Engineer: The target is a membrane-bound lysozyme inhibitor of c-type lysozyme from an unclassified Synechococcus, with this sequence: MLRCLAAAALLGGLSSSLLCLKAEELSLQKESSSSYRCSGGEQLEATYYGLRDGSLAFVRLRLPDGRQLTLPQISSASGARFSADSKFTWWIKGNSGFLQQRDSHGKWNVTLKDCDSVT

The starting design is an 89-residue minibinder: DDMEERAAAGMYLLGKEPGDVSDEEMEIAFDLLIIFLRHLAIRIREDPSVSGEEKREHRRIIREVIKRIAKKDPERFGRYLEEFKEIAQ

Predicted starting complex, target first:
């Protein structure tokens, strides 16, 4: 109910019926947490979340410099990919992952490489 | 489209009473809403398929979400105000 009303109000009533979910189904669910060590010796913490109903997934990353990012899951042919704002992409497959960042020239660079889960 | 789901989740968490949401959950709510607002801003600025009517509606939505964020946490929103100020007019 609340989710449908909020979405409909925000979108002027053009929202699809898919957005009409019960309020309690919007609860956050912490699904897993992993620590990674990358090839440069960097450490990164990742906590994976979803909504209770499974309709959304995202990751909270704690970067080596202490910043925290929230990256929604996006489509991926292989593994899982999390990206936001055309600035950060966290890609995982099995126990490995890497972080890409978009530089000031619009180029994507791998900034944390060969990150392996230690937990 | 997952963008509407992100907005719905963010608005739901933002509307909860203080004792019913953790600081981390509230931070997640703000992050999801900001990502949604940036998506709308990109559509207004860069997507030729978005009609003038749709652009006006997107601006209205941006203004409404900004207002609610500002009421809930004025200090946090101050960091984003400049980003959305022009597009929300």
């Amino acid at each position: 109910m609340l989710r449908c009303l909020a979405a409909a109000a925000l979108l002027g009533g053009l929202s699809s019926s898919l957005l009409c979910l019960k309020a309690e189904e919007l609860s956050l669910q912490k699904e897993s947490s992993s620590s990674y060590r990358c090839s440069g010796g960097e450490q990164l913490e990742a906590t994976y979340y979803g909504l209770r109903d499974g309709s959304l997934a995202f990751v909270r990353l704690r970067l080596p410099d202490g910043r925290q990012l929230t990256l929604p899951q996006i489509s991926s042919a292989s593994g899982a990919r999390f990206s936001a704002d055309s600035k950060f992409t966290w890609w995982i497959k099995g126990n490995s992952g890497f972080l890409q960042q978009r530089d000031s020239h619009g180029k994507w660079n791998v900034t944390l490489k060969d990150c392996d889960s230690v937990t | 489209d997952d963008m509407e789901e992100r907005a719905a989740a963010g608005m739901y968490l933002l509307g909860k009473e203080p004792g019913d949401v953790s600081d981390e959950e509230m931070e997640i709510a703000f992050d999801l809403l900001i990502i949604f607002l940036r998506h709308l801003a990109i559509r207004i600025r860069e997507d030729p398929s978005v009609s003038g009517e749709e652009k006006r509606e997107h601006r209205r939505i941006i203004r409404e979400v900004i207002k609610r964020i500002a009421k809930k946490d004025p200090e946090r929103f101050g960091r984003y105000l400049e980003e959305f100020k022009e597009i929300a007019q």

How does it sit?

Analyst: All structures and binding outcomes here are computed predictions, not measurements. On the binder's first helix, Arg6 lies against target Leu56 and Pro72, Ala9 against Leu51, and Tyr12 against Ala23 and Leu26. On its second, Ile28 meets target Leu28, Tyr49, Phe58 and Arg60, while Ile35 covers Pro72 and Ala84. Binder Glu27 and Asp31 form salt bridges with target Arg60, and binder Arg38 forms one with Asp85. The third helix reaches target Ala9, Leu10 and Leu11.

Engineer: Could R6T, A9M and L13V give the binder a tighter hold?

Analyst: No, the predicted hold is far looser. The original first-helix residues touch target Leu56, Pro72, Leu51 and Leu28. The variant has no reliable placement, so contacts cannot tell us which replacement is responsible.

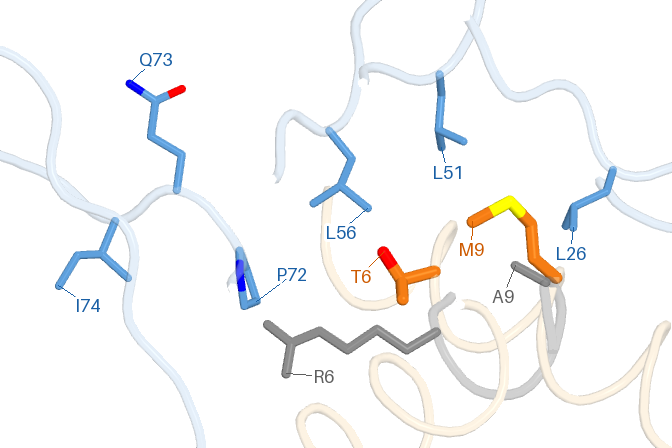
R6T and A9M near target Leu51, Leu56 and Pro72, with old side chains gray, new ones orange and target residues blue. Throughout, dashed lines are the polar contacts of just the one model drawn; the text counts only contacts that most of the models share.

Engineer: Does combining A9Y, I28L and D31T improve or worsen binding?

Analyst: It greatly worsens predicted binding, leaving the pose uncertain. Threonine lacks the charge that pairs binder Asp31 with target Arg60. That could matter, but so could the altered shapes facing target Leu51 and Phe58.

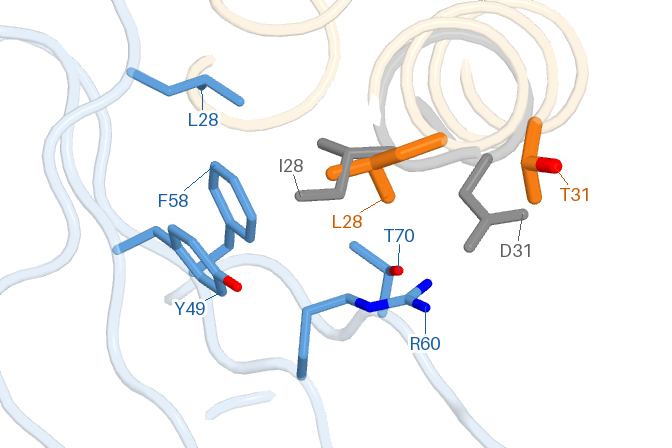
I28L and D31T laid onto the earlier pose, near target Tyr49, Phe58, Arg60 and Thr70.

Engineer: Quick sanity check on E27Y, I28M and R38K: gain, loss, or wash?

Analyst: A large predicted loss. These alter the second helix's partners for target Arg60, Tyr49, Phe58 and Asp85 all at once, and no dependable pose emerges to separate their effects. The starting design remains the current lead.

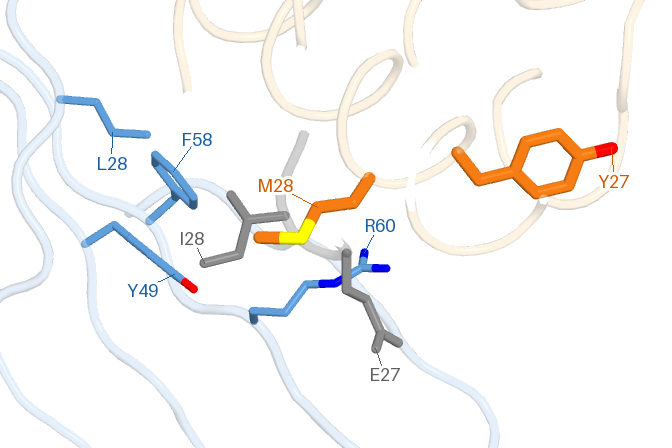
I28M and E27Y near target Tyr49, Phe58 and Arg60.

Engineer: Could E5A cost the binder some grip?

Analyst: No, the modelled grip tightens. Glu5 on the first helix only grazes target Ser55 and Leu56, whereas alanine settles against Ser55. A small, helix-friendly residue may fit this loop better. Binder Arg60 loses its hydrogen bond to the target's Ala9 backbone, but E5A carries forward.

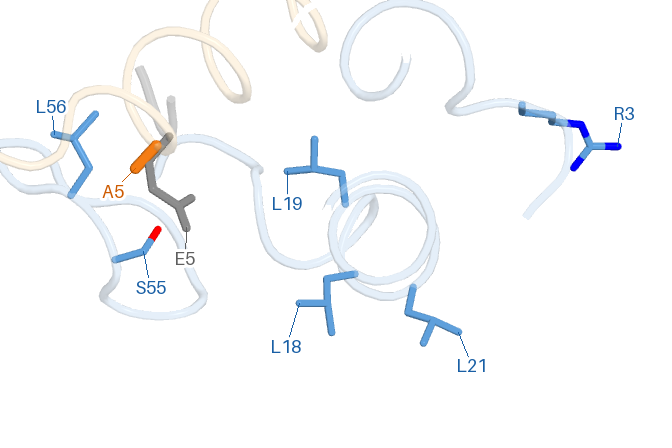
E5A near target Ser55 and Leu56.

Engineer: Good or bad for binding: A9L?

Analyst: Good, by prediction. Binder Ala9 reaches only target Leu51, while leucine also reaches Leu56 and Phe58, plausibly filling out a hydrophobic patch. Binder Leu32 gains contact with Phe58 too, although binder Leu13, Glu25 and Ile28 leave target Leu28. This becomes the current lead.

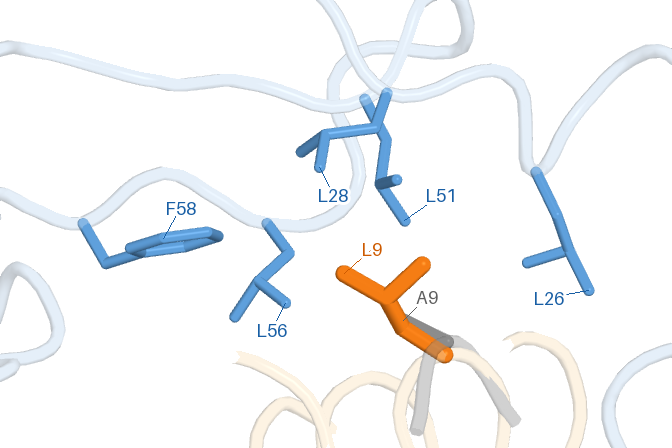
A9L near target Leu51, Leu56 and Phe58.

Engineer: Pick the word for binding with A5R, G19D and I35A: stronger or weaker?

Analyst: Weaker, as modelled. Binder position 5 skims target Ser55 and Leu56 either way, and loop position 19 has no lasting contact. Shrinking Ile35 gives up packing against target Pro72 and Ala84, and the pose moves. That is the likeliest cause, though it isn't isolated.

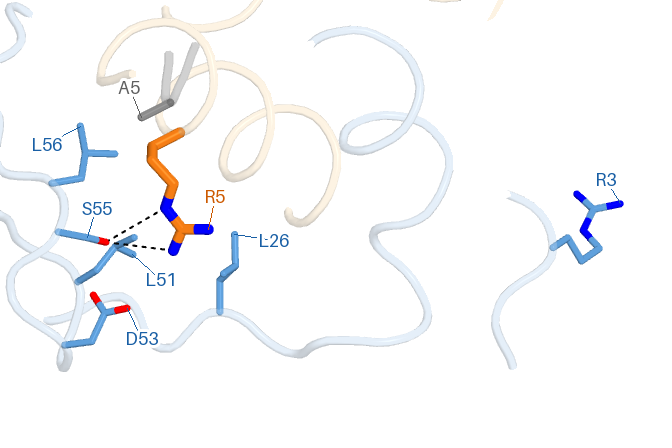
A5R near target Asp53, Ser55 and Leu56.

Engineer: Could D2R tighten the hold?

Analyst: No, the computed hold is much looser. Binder Asp2 brushes target Ser55, Leu56 and Gln73, while arginine finds no steady partner. The binder shifts and its Leu9 loses target Leu51, Leu56 and Phe58, which may explain the drop.

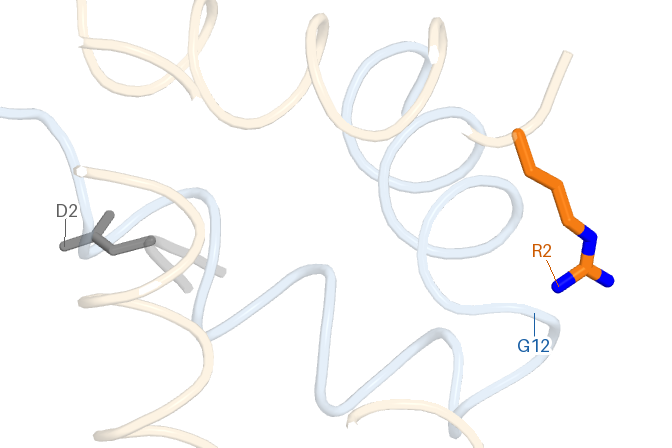
D2R near target Gly12, with the old binder laid onto the new pose.

Engineer: Can you tell me whether E4L improves or worsens binding?

Analyst: It sharply worsens predicted binding. Glu4 on the first helix has no stable contact, and leucine merely grazes target Leu19. In the shifted pose, binder Leu9 loses target Leu56 and binder Tyr12 loses Leu26, apparently outweighing a salt bridge gained between binder Glu27 and target Arg60.

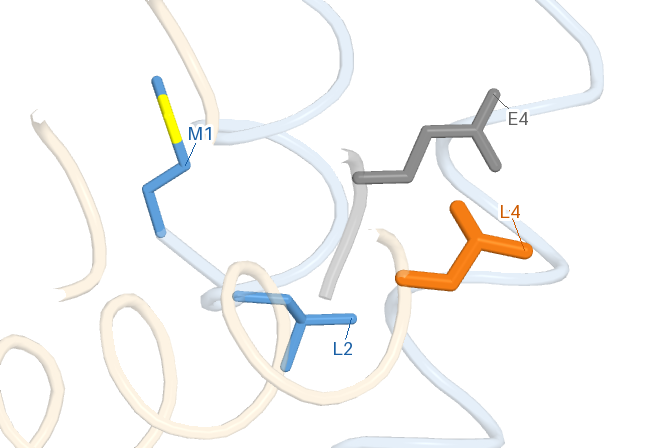
E4L near target Met1 and Leu2.

Engineer: D1Q, E4P and P48E: gain, loss, or wash?

Analyst: A heavy loss in the prediction, with no trustworthy pose. None of the original residues holds the target steadily, so contacts don't explain it. Proline at binder position 4 might disturb the first helix, but two loop replacements accompany it.

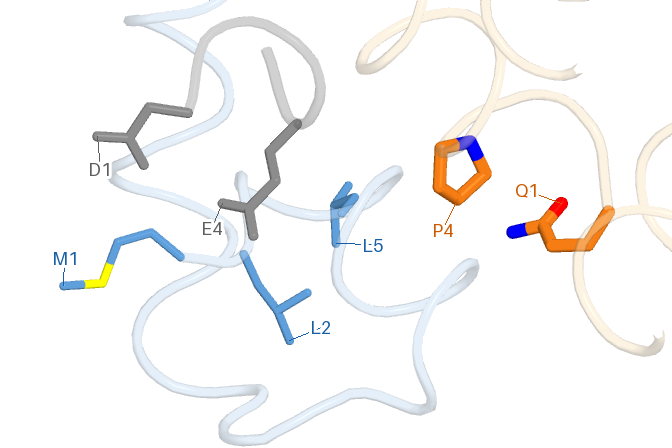
E4P and D1Q laid onto the earlier pose, near target Met1, Leu2 and Leu5.

Engineer: Could D2R, R6I and I42R cost the binder some grip?

Analyst: No, the predicted grip tightens, and all three carry forward. In a shifted pose, binder Arg2 rests on target Ile74, and Ile6 keeps the contacts with Leu56 and Pro72, a nonpolar surface that should suit it. On the second helix, Arg42 adds a salt bridge to target Asp85, where Ile42 had no steady partner. D2R alone fares badly, so its effect seems to depend on context, and no single replacement gets the credit.

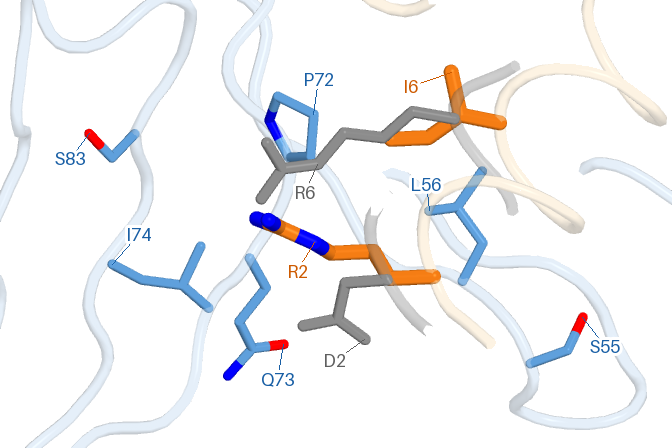
R6I and D2R near target Leu56, Pro72 and Ile74.

Engineer: Good or bad: L9V, Y12L and F36M?

Analyst: Very bad for predicted binding. Binder Val9 keeps target Leu51 but loses Leu56 and Phe58. Leu12 only skims target Leu26, where tyrosine packed, and Met36 loses phenylalanine's contact with target Leu14. Thinner hydrophobic packing at several places probably adds up, and binder Glu24 also loses its salt bridge to target Lys30.

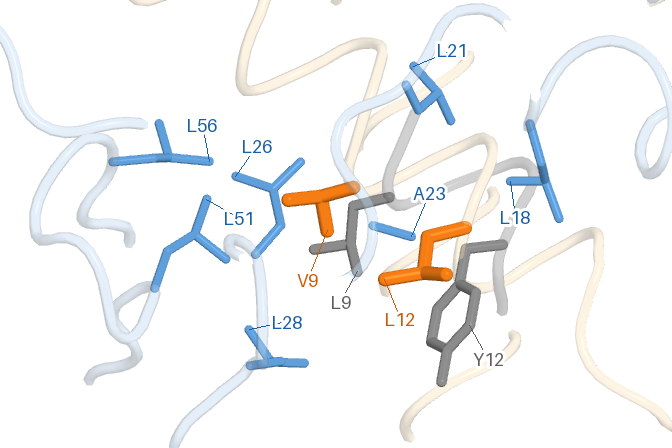
L9V and Y12L near target Ala23, Leu26, Leu51 and Leu56.

Engineer: Stronger or weaker with M3L?

Analyst: Neither; computed binding is about equal. The pose moves, but neither side chain at this first-helix position engages the target. The current lead stays.

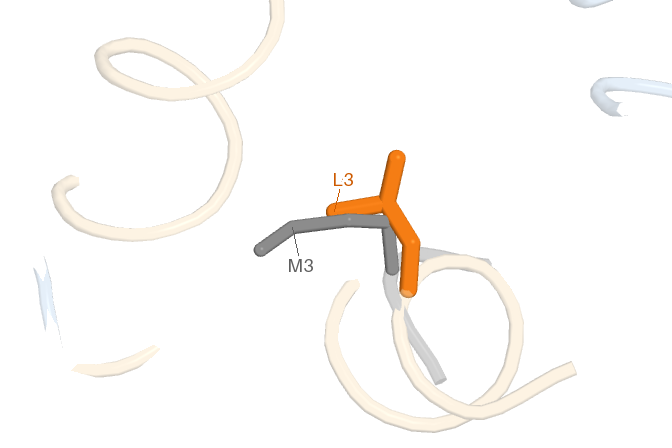
M3L, with no target residue close enough to draw.

Engineer: Could E4A give a tighter hold?

Analyst: No, the expected hold stays similar. In the current lead, Glu4 lies against target Leu14, whereas alanine just brushes Leu18. Binder Glu27 gains a salt bridge to target Arg60 as the pose shifts, perhaps compensating. Glu4 is kept.

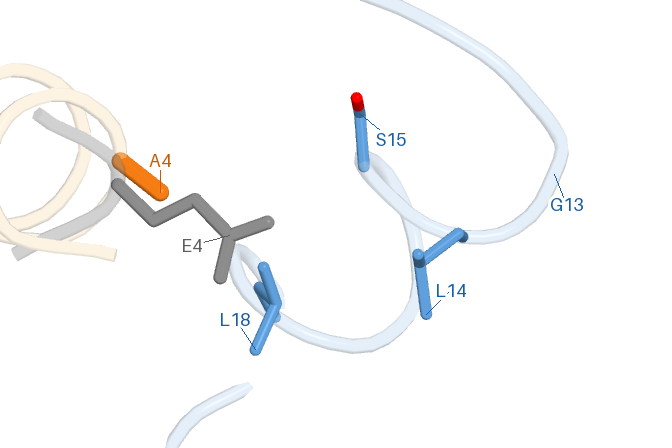
E4A near target Leu14 and Leu18.

Engineer: Do D1S, E4V and G15E improve or worsen binding?

Analyst: Neither; the prediction looks neutral, and they aren't adopted. Binder positions 1 and 4 lose touch with target Leu14, and position 15 has no steady contact either way. Those Leu14 contacts seem dispensable.

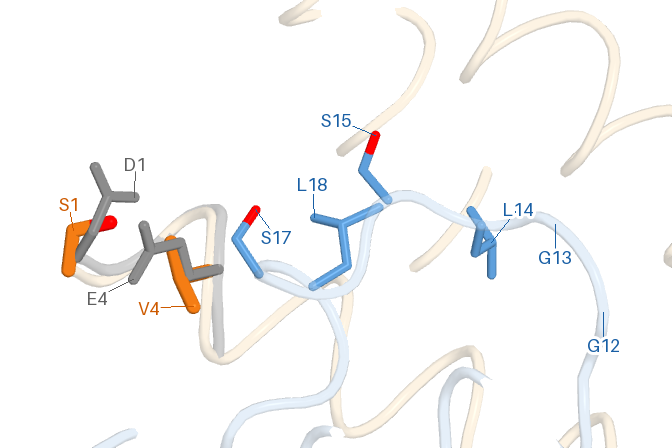
E4V and D1S near target Gly13, Leu14 and Leu18.

Engineer: Quick check on the binder's R60D: gain, loss, or wash?

Analyst: A predicted wash. This third-helix position has no lasting target contact with either charge. The pose shifts and binder Glu27 pairs with the target's own Arg60, without evident benefit. The current lead stands.

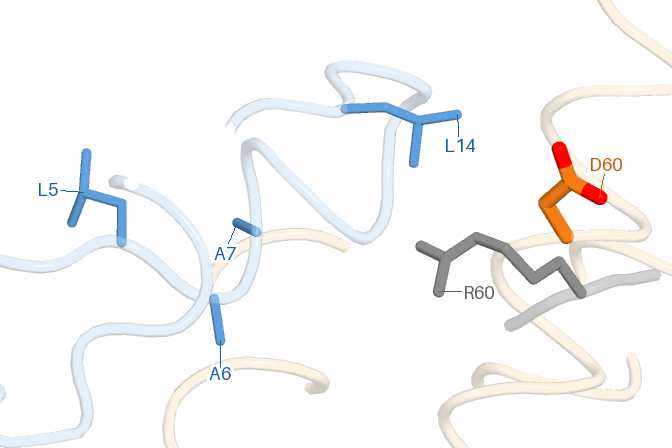
Binder R60D near target Leu5, Ala6, Ala7 and Leu14.

Engineer: Could A5I, L9F and D31L cost some grip?

Analyst: Yes, the modelled grip loosens drastically, and the binder cannot be placed reliably. Leucine cannot reproduce binder Asp31's salt bridge to target Arg60 or its hydrogen bond to Thr70. The larger residues at 5 and 9 might also crowd the surface around target Leu56. Neither explanation is isolated.

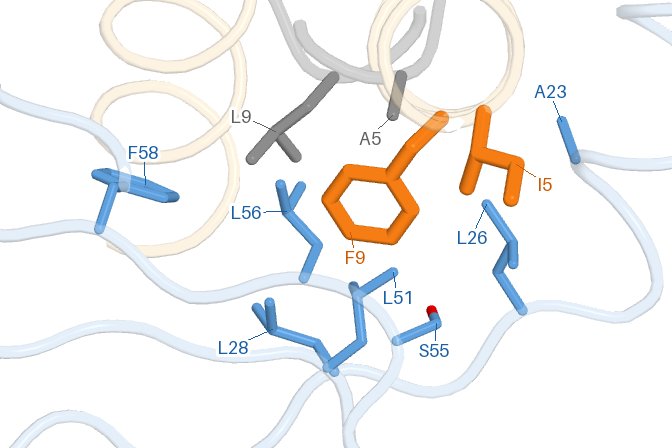
L9F and A5I near target Leu51, Ser55, Leu56 and Phe58.

Engineer: Good or bad for binding: L32M?

Analyst: Neither, by prediction. Leu32 on the second helix lightly touches target Phe58 and Thr70, while methionine nestles against Leu56 and Phe58. Its flexibility may offset the added packing, and leucine stays.

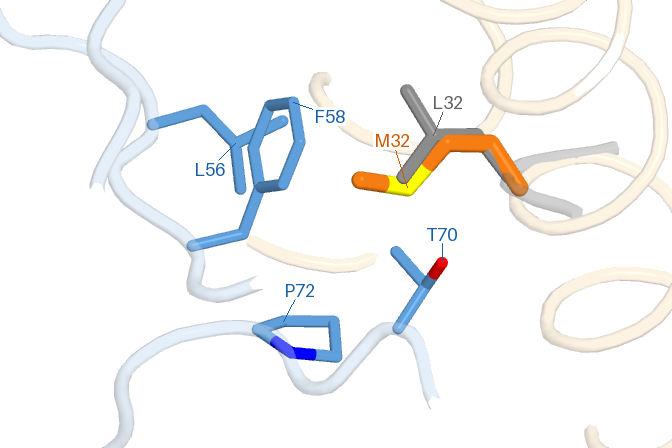
L32M near target Leu56, Phe58 and Thr70.

Engineer: Pick the word for the E27W variant's binding: stronger or weaker?

Analyst: Neither; it is predicted to be about equal. The pose shifts, but both side chains at this second-helix position only graze target Arg60, so the large ring seems to find nothing more to cover.

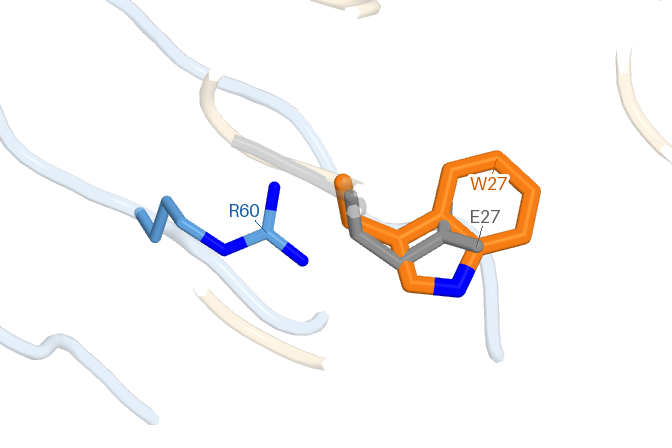
E27W near target Arg60.

Engineer: Which design comes out best overall?

Analyst: The one carrying D2R, E5A, R6I, A9L and I42R. Its predicted binding is far better than the starting design's, and its interface is modelled with confidence. Its sequence is: DRMEAIAALGMYLLGKEPGDVSDEEMEIAFDLLIIFLRHLARRIREDPSVSGEEKREHRRIIREVIKRIAKKDPERFGRYLEEFKEIAQ

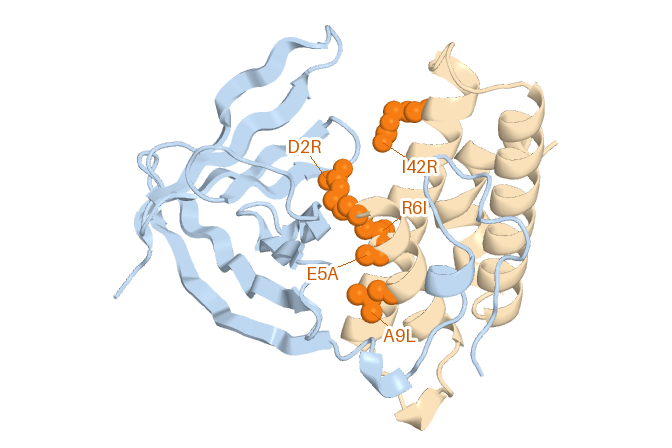
The whole final complex, with the target pale blue, the binder pale orange and side chains that differ from the start as orange spheres.

Engineer: What does this target want from a binder?

Analyst: The predictions favor two helices covering a hydrophobic patch, with charged partners around it. On the binder's first helix, they favor a small Ala5 against target Ser55 and Leu56, and Leu9 spanning target Leu51, Leu56 and Phe58. Each of those is supported by a single replacement. Binder Ile6 on target Leu56 and Pro72, and aromatic Tyr12 on Leu26, have support only from combined changes.

On the second helix, the favored design puts branched, nonpolar Ile28 on target Tyr49 and Phe58, and Ile35 on Pro72 and Ala84. Its acidic Glu24 meets target Lys30 and Tyr49, and Asp31 meets target Arg60 and Thr70, while its basic Arg38 and Arg42 pair with Asp85. None of these positions is varied alone.

The predictions disfavor combinations that trim the binder's hydrophobic contacts at 9, 12 and 35 or remove the acid at 31. They also suggest caution at binder positions 2 and 4, where a replacement with little contact of its own can shift the pose and pull Leu9 away from its partners.